# Fitting a nanobody to the surface of TusA

How does a protein hold on to a surface that is both oily and charged? The site on our target, the sulfur carrier protein TusA from Gammaproteobacteria, has a helix bearing methionines and alanines among charged side chains, with a strand edge alongside. A binder must cover the nonpolar parts while compensating the polar groups for the water they lose.

The binding outcomes described here, like the structures, are a model's predictions and have not been measured.

Target sequence: MRGNLAAESGKFAGDDLRQLPENSPMKSEHTLDARGLLCPEPVMMLHAAVRKVAPGEVLQMLATDPSTQRDVPKFCQFLGYELVDHREEESEFVYWIRKAEA

Starting nanobody: EVQLVESGGGVVQPGGSLRLSCAASGFTVNTFSMYWYRQAAGIERELIASIFSDGGTEYVDSVKGRFTISRDNSENTMYLQMNSLRAEDTGLYYCTALDDSNWRHITPDNLYWGQGTLVTVSS

Modelled complex:
Amino acid sequence: MRGNLAAESGKFAGDDLRQLPENSPMKSEHTLDARGLLCPEPVMMLHAAVRKVAPGEVLQMLATDPSTQRDVPKFCQFLGYELVDHREEESEFVYWIRKAEA
Amino acid sequence: EVQLVESGGGVVQPGGSLRLSCAASGFTVNTFSMYWYRQAAGIERELIASIFSDGGTEYVDSVKGRFTISRDNSENTMYLQMNSLRAEDTGLYYCTALDDSNWRHITPDNLYWGQGTLVTVSS
Repeated sequence: MRGNLAAESGKFAGDDLRQLPENSPMKSEHTLDARGLLCPEPVMMLHAAVRKVAPGEVLQMLATDPSTQRDVPKFCQFLGYELVDHREEESEFVYWIRKAEA
Repeated sequence: EVQLVESGGGVVQPGGSLRLSCAASGFTVNTFSMYWYRQAAGIERELIASIFSDGGTEYVDSVKGRFTISRDNSENTMYLQMNSLRAEDTGLYYCTALDDSNWRHITPDNLYWGQGTLVTVSS
């Protein structure tokens, strides 16, 4: 029996773990646009943004600084948050971060 | 118009104390997240202390237990109390503010910087 993640349905057999219950990239009501900013500003803004996110909800973060590829995963590890997915397209990075449950 | 004006920098001996102020206008200090950065010569800016719009605080390890960030709504001012100062603390100190009041959509246009105040720790 599937839990809250419908991504295990037959549409995406076990070799594609990016599919989520909505049949789309993670839906988020919270967007942090940090494009054009350089270290340490993207992560500084991320610290503020996640405080507004409810436990279990997802924040979408946009960035252009390559240092975020190192810094965002470290941020998530340090706080126990889940980096649900991330993408790089033409020098832009997108991160989907789920805030830990209370 | 959002403005941030730092003051209180100066020359102090190692082990001494200094209190920096960041006077804000154009917003109420407890409605935005606010920060102190420092920049030593030849180094990128370093975020050292944060006070978030909900009142929470964070510090980098190198200043924990020595520095305290705070704000006073009646004076619309953020402070950084710096104790047990070391030579490594020398640098230009900036305050910043992030307008995170529209928390569903935060962008770079929501970030504001002051001009900086110089702290020199020397014997």

Residues are numbered sequentially along each chain, without an antibody numbering scheme. Each step makes one or two swaps in the parent sequence, the best nanobody so far, and is judged against it.

## Step 1: Ser53 to Thr and Asp54 to Ile

Q: What happens when, in the binder's CDR2 loop, we swap Ser53 to Thr and Asp54 to Ile?

A: Predicted affinity decreases sharply. In the parent, Ser53 hydrogen-bonds to target Lys52 and Asp54 forms a salt bridge with target Arg51. The variant cannot be placed reliably. Losing the charge is a plausible cause, though the swaps are not separated here.

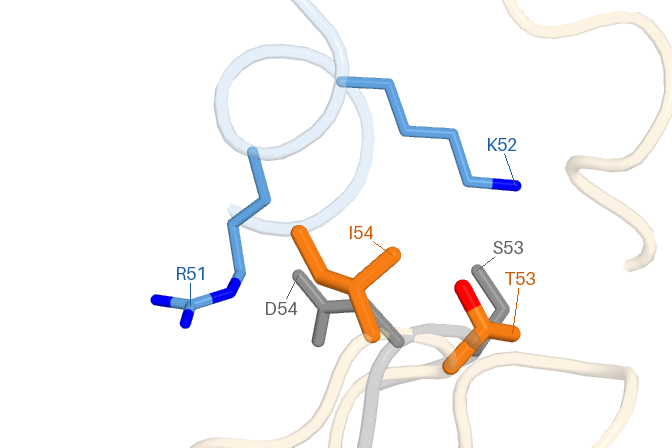
Ser53 to Thr and Asp54 to Ile beside target Arg51 and Lys52, with old side chains gray, new ones orange and target residues blue. Only one of the repeated predictions is pictured each time, with dashes for its possible hydrogen bonds; a bond that most other predictions lack is treated as absent in the text.

## Step 2: Tyr35 to Arg and Leu111 to Lys

Q: How about Tyr35 to Arg in CDR1, with Leu111 to Lys in CDR3?

A: There is a large decrease in predicted affinity. Both original residues rest against target Met44, and no dependable pose emerges after the swaps. Positive charges are probably poor company for a nonpolar methionine.

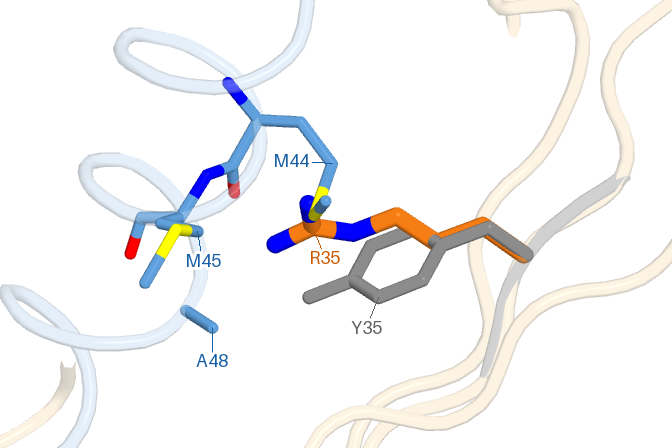
Tyr35 to Arg, overlaid on the parent's pose, near target Met44, Met45 and Ala48.

## Step 3: Arg104 to Asn

Q: What does Arg104 to Asn do in CDR3?

A: Predicted affinity is essentially unchanged, and the parent stays. Asparagine keeps the backbone hydrogen bonding to target Thr31 and adds a hydrogen bond to target His30. Main-chain pairing apparently does not require arginine.

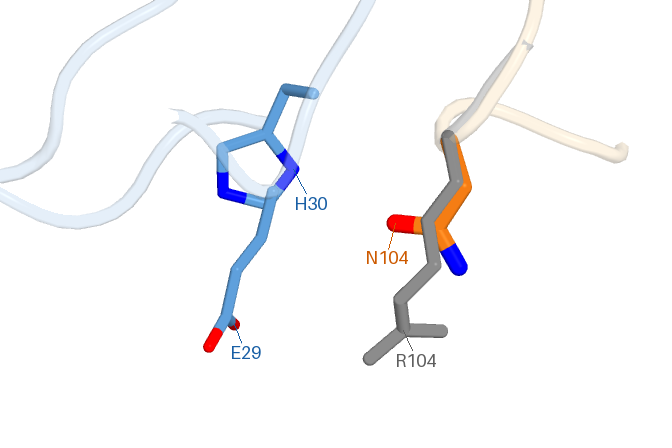
Arg104 to Asn beside target Glu29 and His30.

## Step 4: Phe52 to Leu and Pro108 to Met

Q: What should we expect from Phe52 to Leu in CDR2 plus Pro108 to Met in CDR3?

A: Predicted affinity decreases steeply. The parent's Phe52 covers His47, Ala48 and Arg51 on the target helix, while Pro108 meets target Asp33, Ala34 and Leu37. The variant's position is uncertain. Both replacements are nonpolar, suggesting that shape matters at one or both sites.

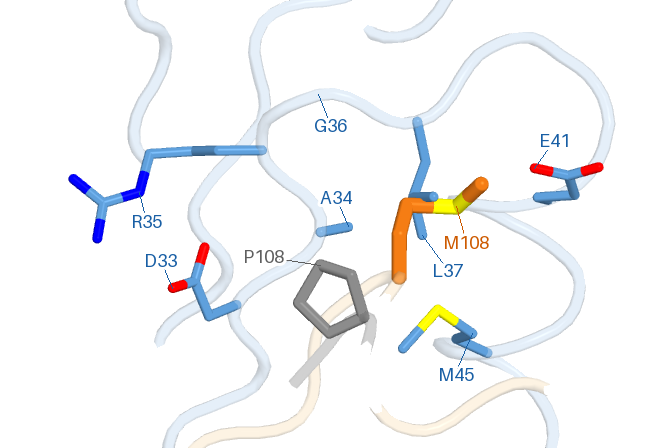
Pro108 to Met, overlaid on the parent's pose, near target Asp33, Ala34 and Leu37.

## Step 5: Ser53 to Asp

Q: Does Ser53 to Asp, which adds a negative charge to CDR2, change anything?

A: Predicted affinity holds about level, so serine stays. The hydrogen bond to target Lys52 becomes a salt bridge, whose attraction may be offset by the cost of stripping water from the charges.

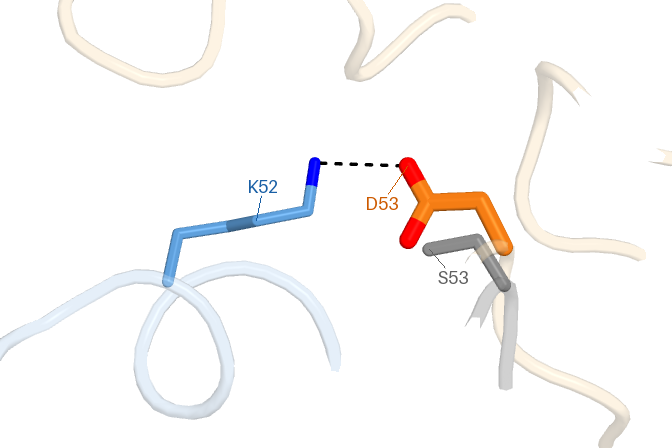
Ser53 to Asp beside target Lys52.

## Step 6: Phe52 to Tyr and Thr107 to Ser

Q: What follows from Phe52 to Tyr in CDR2 with Thr107 to Ser in CDR3?

A: Predicted affinity increases, and both swaps enter the parent sequence. Tyrosine covers target His47, Ala48 and Arg51 as phenylalanine does. Where Thr107 presses on target Asp33, serine only grazes Asp33 and Met45. Binder Trp103 gains a backbone hydrogen bond to target His30, while binder Glu58 loses its bond to target His47. These mixed changes offer no clear explanation, and neither swap alone can be credited.

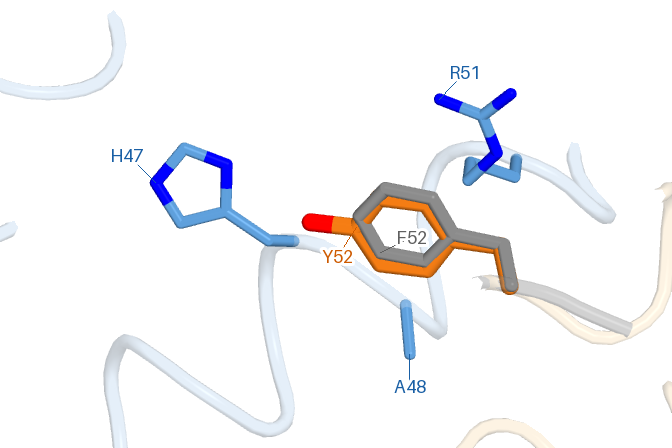
Phe52 to Tyr near target His47, Ala48 and Arg51, with the old binder overlaid on the new pose.

## Step 7: Ile106 to Phe

Q: How does CDR3 respond to Ile106 to Phe?

A: Predicted affinity decreases greatly. Ile106 pairs its backbone with target Thr31 and Asp33 and sets its side chain against target Leu32 and Ala49. The variant has no trustworthy pose, perhaps because a rigid ring fits less well between strand and helix.

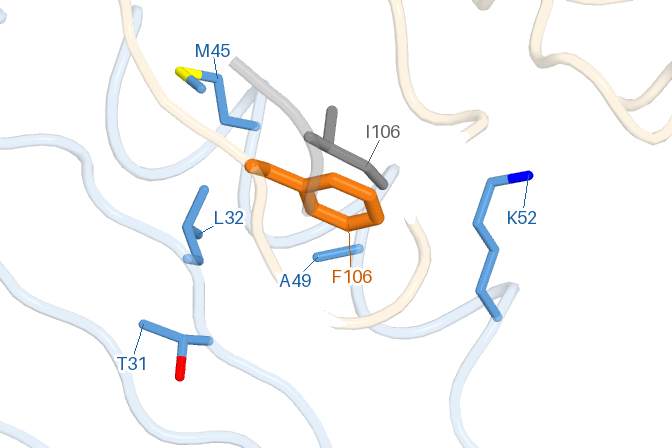
Ile106 to Phe near target Thr31, Leu32 and Ala49.

## Step 8: Ser53 to Thr and Ile106 to Phe

Q: And if Ile106 to Phe comes with Ser53 to Thr in CDR2?

A: Predicted affinity decreases, though less severely. Thr53 retains the hydrogen bond to target Lys52, Phe106 retains isoleucine's contacts, and binder Arg104 gains a hydrogen bond to the backbone of target Glu29. The contacts explain neither the loss nor why it is milder.

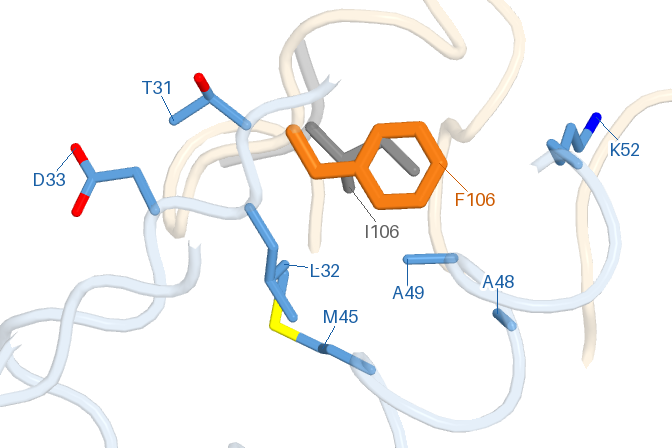
Ile106 to Phe among target Thr31, Leu32, Asp33 and Ala49.

## Step 9: Ser33 to Tyr and Ser53 to Arg

Q: What comes of Ser33 to Tyr in CDR1 and Ser53 to Arg in CDR2?

A: A large decrease in predicted affinity results. In the parent, Ser33 brushes target Ala48 and Ser53 bonds to target Lys52. The variant finds no convincing placement. Tyrosine may crowd the helix, arginine may repel the lysine, or both.

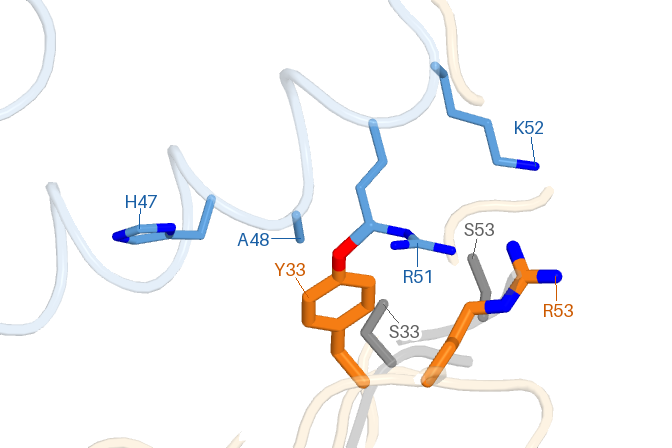
Ser33 to Tyr and Ser53 to Arg near target His47, Ala48, Arg51 and Lys52.

## Step 10: Asp54 to Ser

Q: What is the effect of Asp54 to Ser in CDR2?

A: Predicted affinity decreases sharply. The salt bridge with target Arg51 becomes a hydrogen bond. Binder Asp100 gains a salt bridge with target Lys52, and binder Ser107 settles against target Asp33, without making up the difference. As step 1 also suggests, negative charge at position 54 seems important.

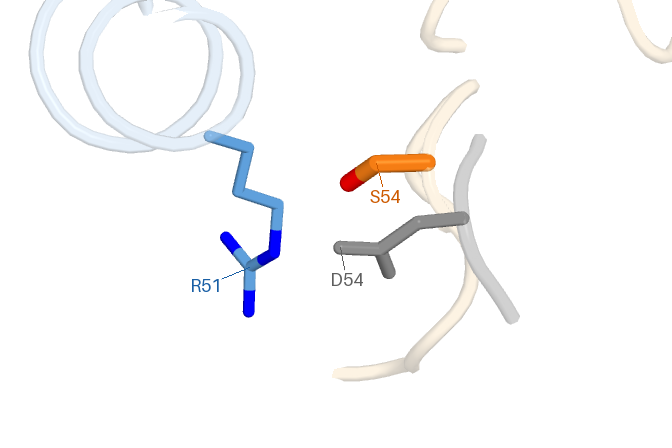
Asp54 to Ser beside target Arg51.

## Step 11: Tyr52 to Arg and Leu98 to Val

Q: Where do Tyr52 to Arg in CDR2 and Leu98 to Val in CDR3 take us?

A: Predicted affinity decreases by a wide margin. The parent's Tyr52 lies on the target helix and its Leu98 on target Met45, but the variant's contacts are unresolved. Arginine could repel target Arg51, and the shorter valine might not reach the methionine.

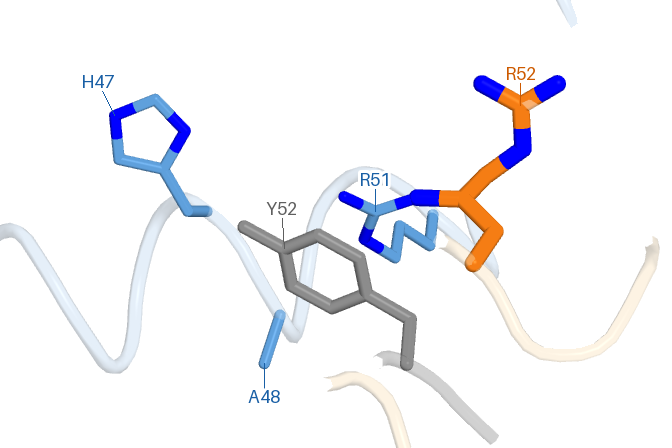
Tyr52 to Arg near target His47, Ala48 and Arg51.

## Step 12: Pro108 to Ser

Q: How does Pro108 to Ser fare in CDR3?

A: Predicted affinity barely moves, and proline is retained. Serine gives up packing against target Asp33 and Ala34 but still meets target Leu37. Unlike proline, it has a backbone NH, and its new main-chain hydrogen bond with Asp33 may balance the loss.

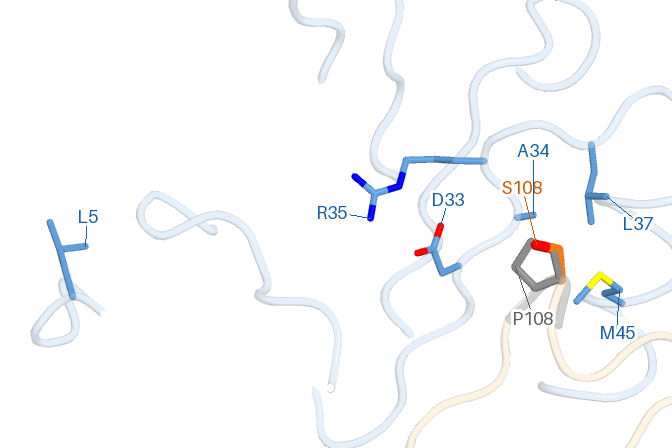
Pro108 to Ser near target Asp33, Ala34 and Leu37.

## Step 13: Arg104 to Ile

Q: What about Arg104 to Ile, a branched, nonpolar residue in CDR3?

A: Predicted affinity decreases. Backbone pairing with target Thr31 fades to a glancing contact, although binder Tyr37 gains packing against target Met44. Since asparagine preserves both the pairing and the predicted affinity, the lost pairing is a reasonable suspect.

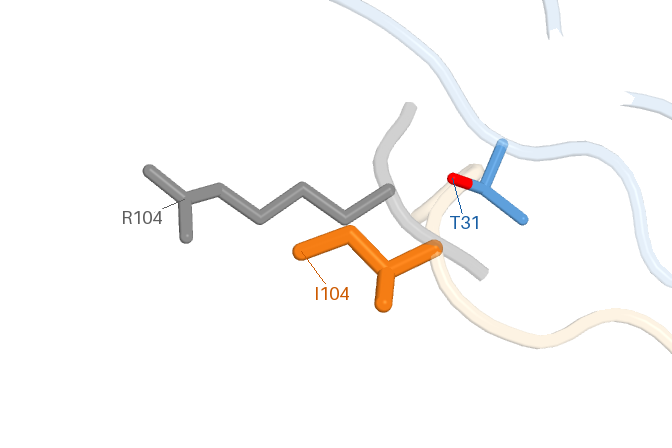
Arg104 to Ile beside target Thr31, with the old binder overlaid on the new pose.

## Step 14: Tyr52 to Ser

Q: What happens with Tyr52 to Ser in CDR2?

A: The decrease in predicted affinity is large. The ring that covers target His47, Ala48 and Arg51 is gone, and no reliable pose remains. This single swap suggests that a hydroxyl cannot stand in for a broad aromatic face.

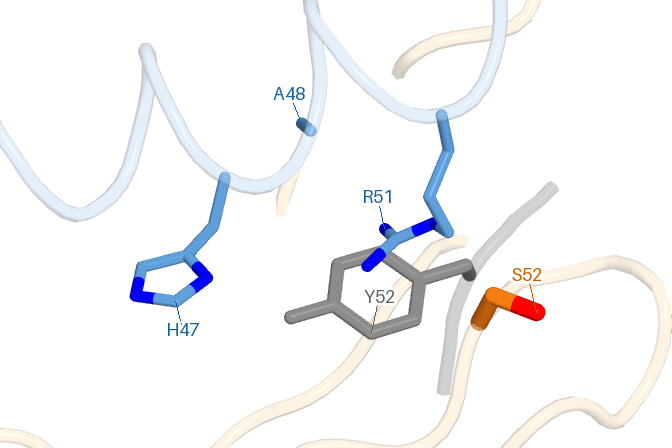
Tyr52 to Ser near target His47, Ala48 and Arg51.

## Step 15: Trp103 to Pro

Q: What does Trp103 to Pro do in CDR3?

A: Predicted affinity increases greatly, and proline joins the parent sequence. It loses tryptophan's packing against target His30 but keeps the backbone hydrogen bond there and the contact with target Lys52. Salt bridges appear between binder Asp100 and target Lys52, and between the binder's framework Arg45 and target Glu41. Proline restricts backbone rotation, so it may hold the loop in a favorable shape.

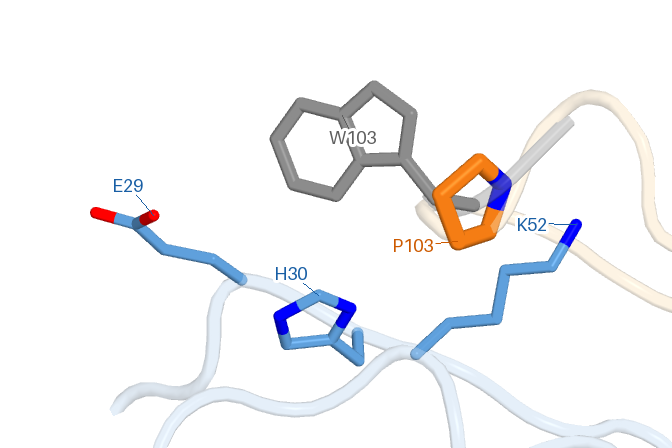
Trp103 to Pro near target Glu29, His30 and Lys52.

## Step 16: Arg104 to Ser

Q: With proline next door in CDR3, how does Arg104 to Ser fare?

A: Predicted affinity decreases. In this parent, Arg104 forms a salt bridge with target Glu29. Serine keeps the backbone pairing with target Thr31 but loses that bridge, and binder Arg45 loses its own with target Glu41. The missing charge pairs probably contribute.

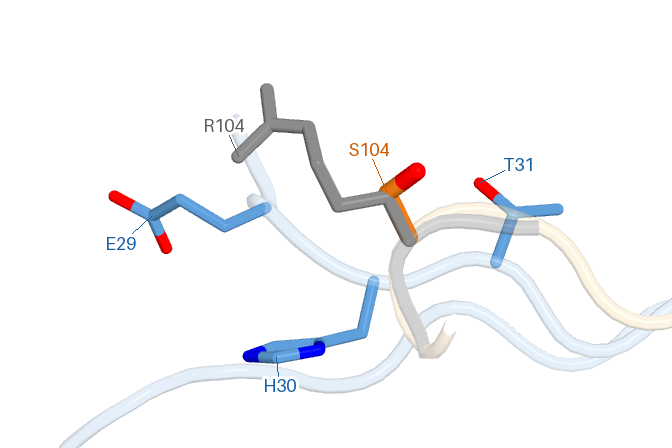
Arg104 to Ser near target Glu29, His30 and Thr31.

## Step 17: Asn102 to Ser and Ile106 to Phe

Q: What results from Asn102 to Ser together with Ile106 to Phe, both in CDR3?

A: Predicted affinity decreases steeply. Position 102 has no lasting target contact either way. Phe106 keeps isoleucine's contacts and also reaches target Lys52, which loses its salt bridge with binder Asp100 and its packing with binder Pro103. New packing, of binder Tyr37 on target Glu41 and binder Asp54 on target Arg51, does not compensate. Every variant carrying Phe106 does worse, which implicates the ring without clearing Ser102.

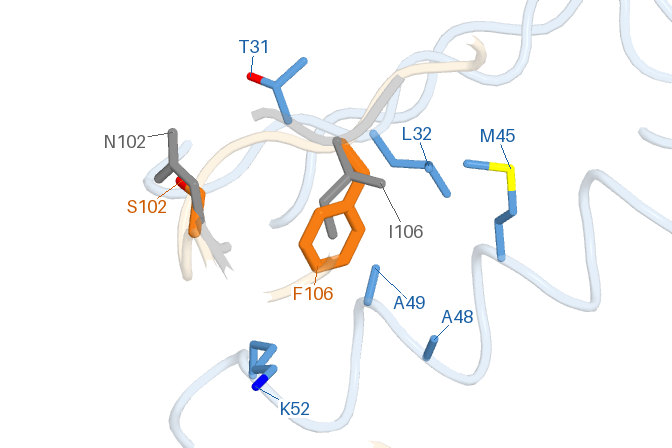
Asn102 to Ser and Ile106 to Phe, shown with target Leu32, Ala49 and Lys52.

## What this target wants

The best design is that of step 15, carrying Phe52 to Tyr, Trp103 to Pro and Thr107 to Ser. Its predicted affinity is far above the starting nanobody's, and its interface is modelled with confidence.

Final sequence: EVQLVESGGGVVQPGGSLRLSCAASGFTVNTFSMYWYRQAAGIERELIASIYSDGGTEYVDSVKGRFTISRDNSENTMYLQMNSLRAEDTGLYYCTALDDSNPRHISPDNLYWGQGTLVTVSS

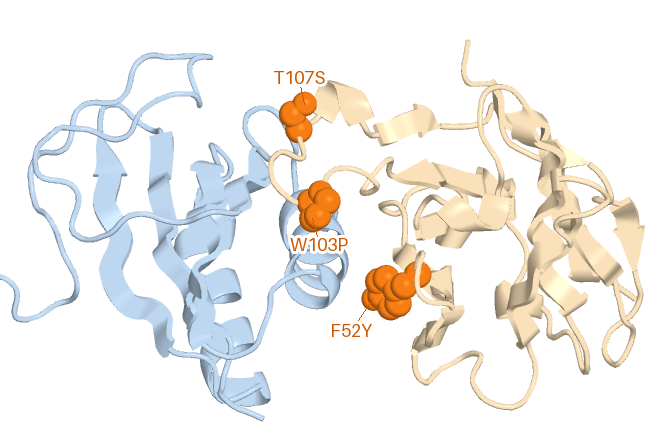
The whole final complex, with the target pale blue, the binder pale orange and side chains that differ from the start as orange spheres.

Over the target helix, the predictions favor nonpolar and aromatic cover. Binder Tyr35, Leu47 and Leu111 surround target Met44, binder Leu98 meets target Met45, and an aromatic ring at binder position 52 spans target His47, Ala48 and Arg51.

Along the target strand, they favor a CDR3 whose backbone pairs with Thr31 and Asp33, with proline at binder position 103 and isoleucine at 106. Around these patches they favor complementary charges, most clearly binder Asp54 against target Arg51. Binder Arg104, Asp100 and Arg45 likewise pair with target Glu29, Lys52 and Glu41, respectively.

In the parents tested, aspartate at 53, asparagine at 104 and serine at 108 are tolerated without predicted gain. The predictions argue against removing the ring at 52, neutralizing 54, or putting phenylalanine at 106 or isoleucine or serine at 104. More tentatively, since the evidence comes from paired swaps, they also disfavor positive charges around target Met44 and bulky residues at binder positions 33 and 53.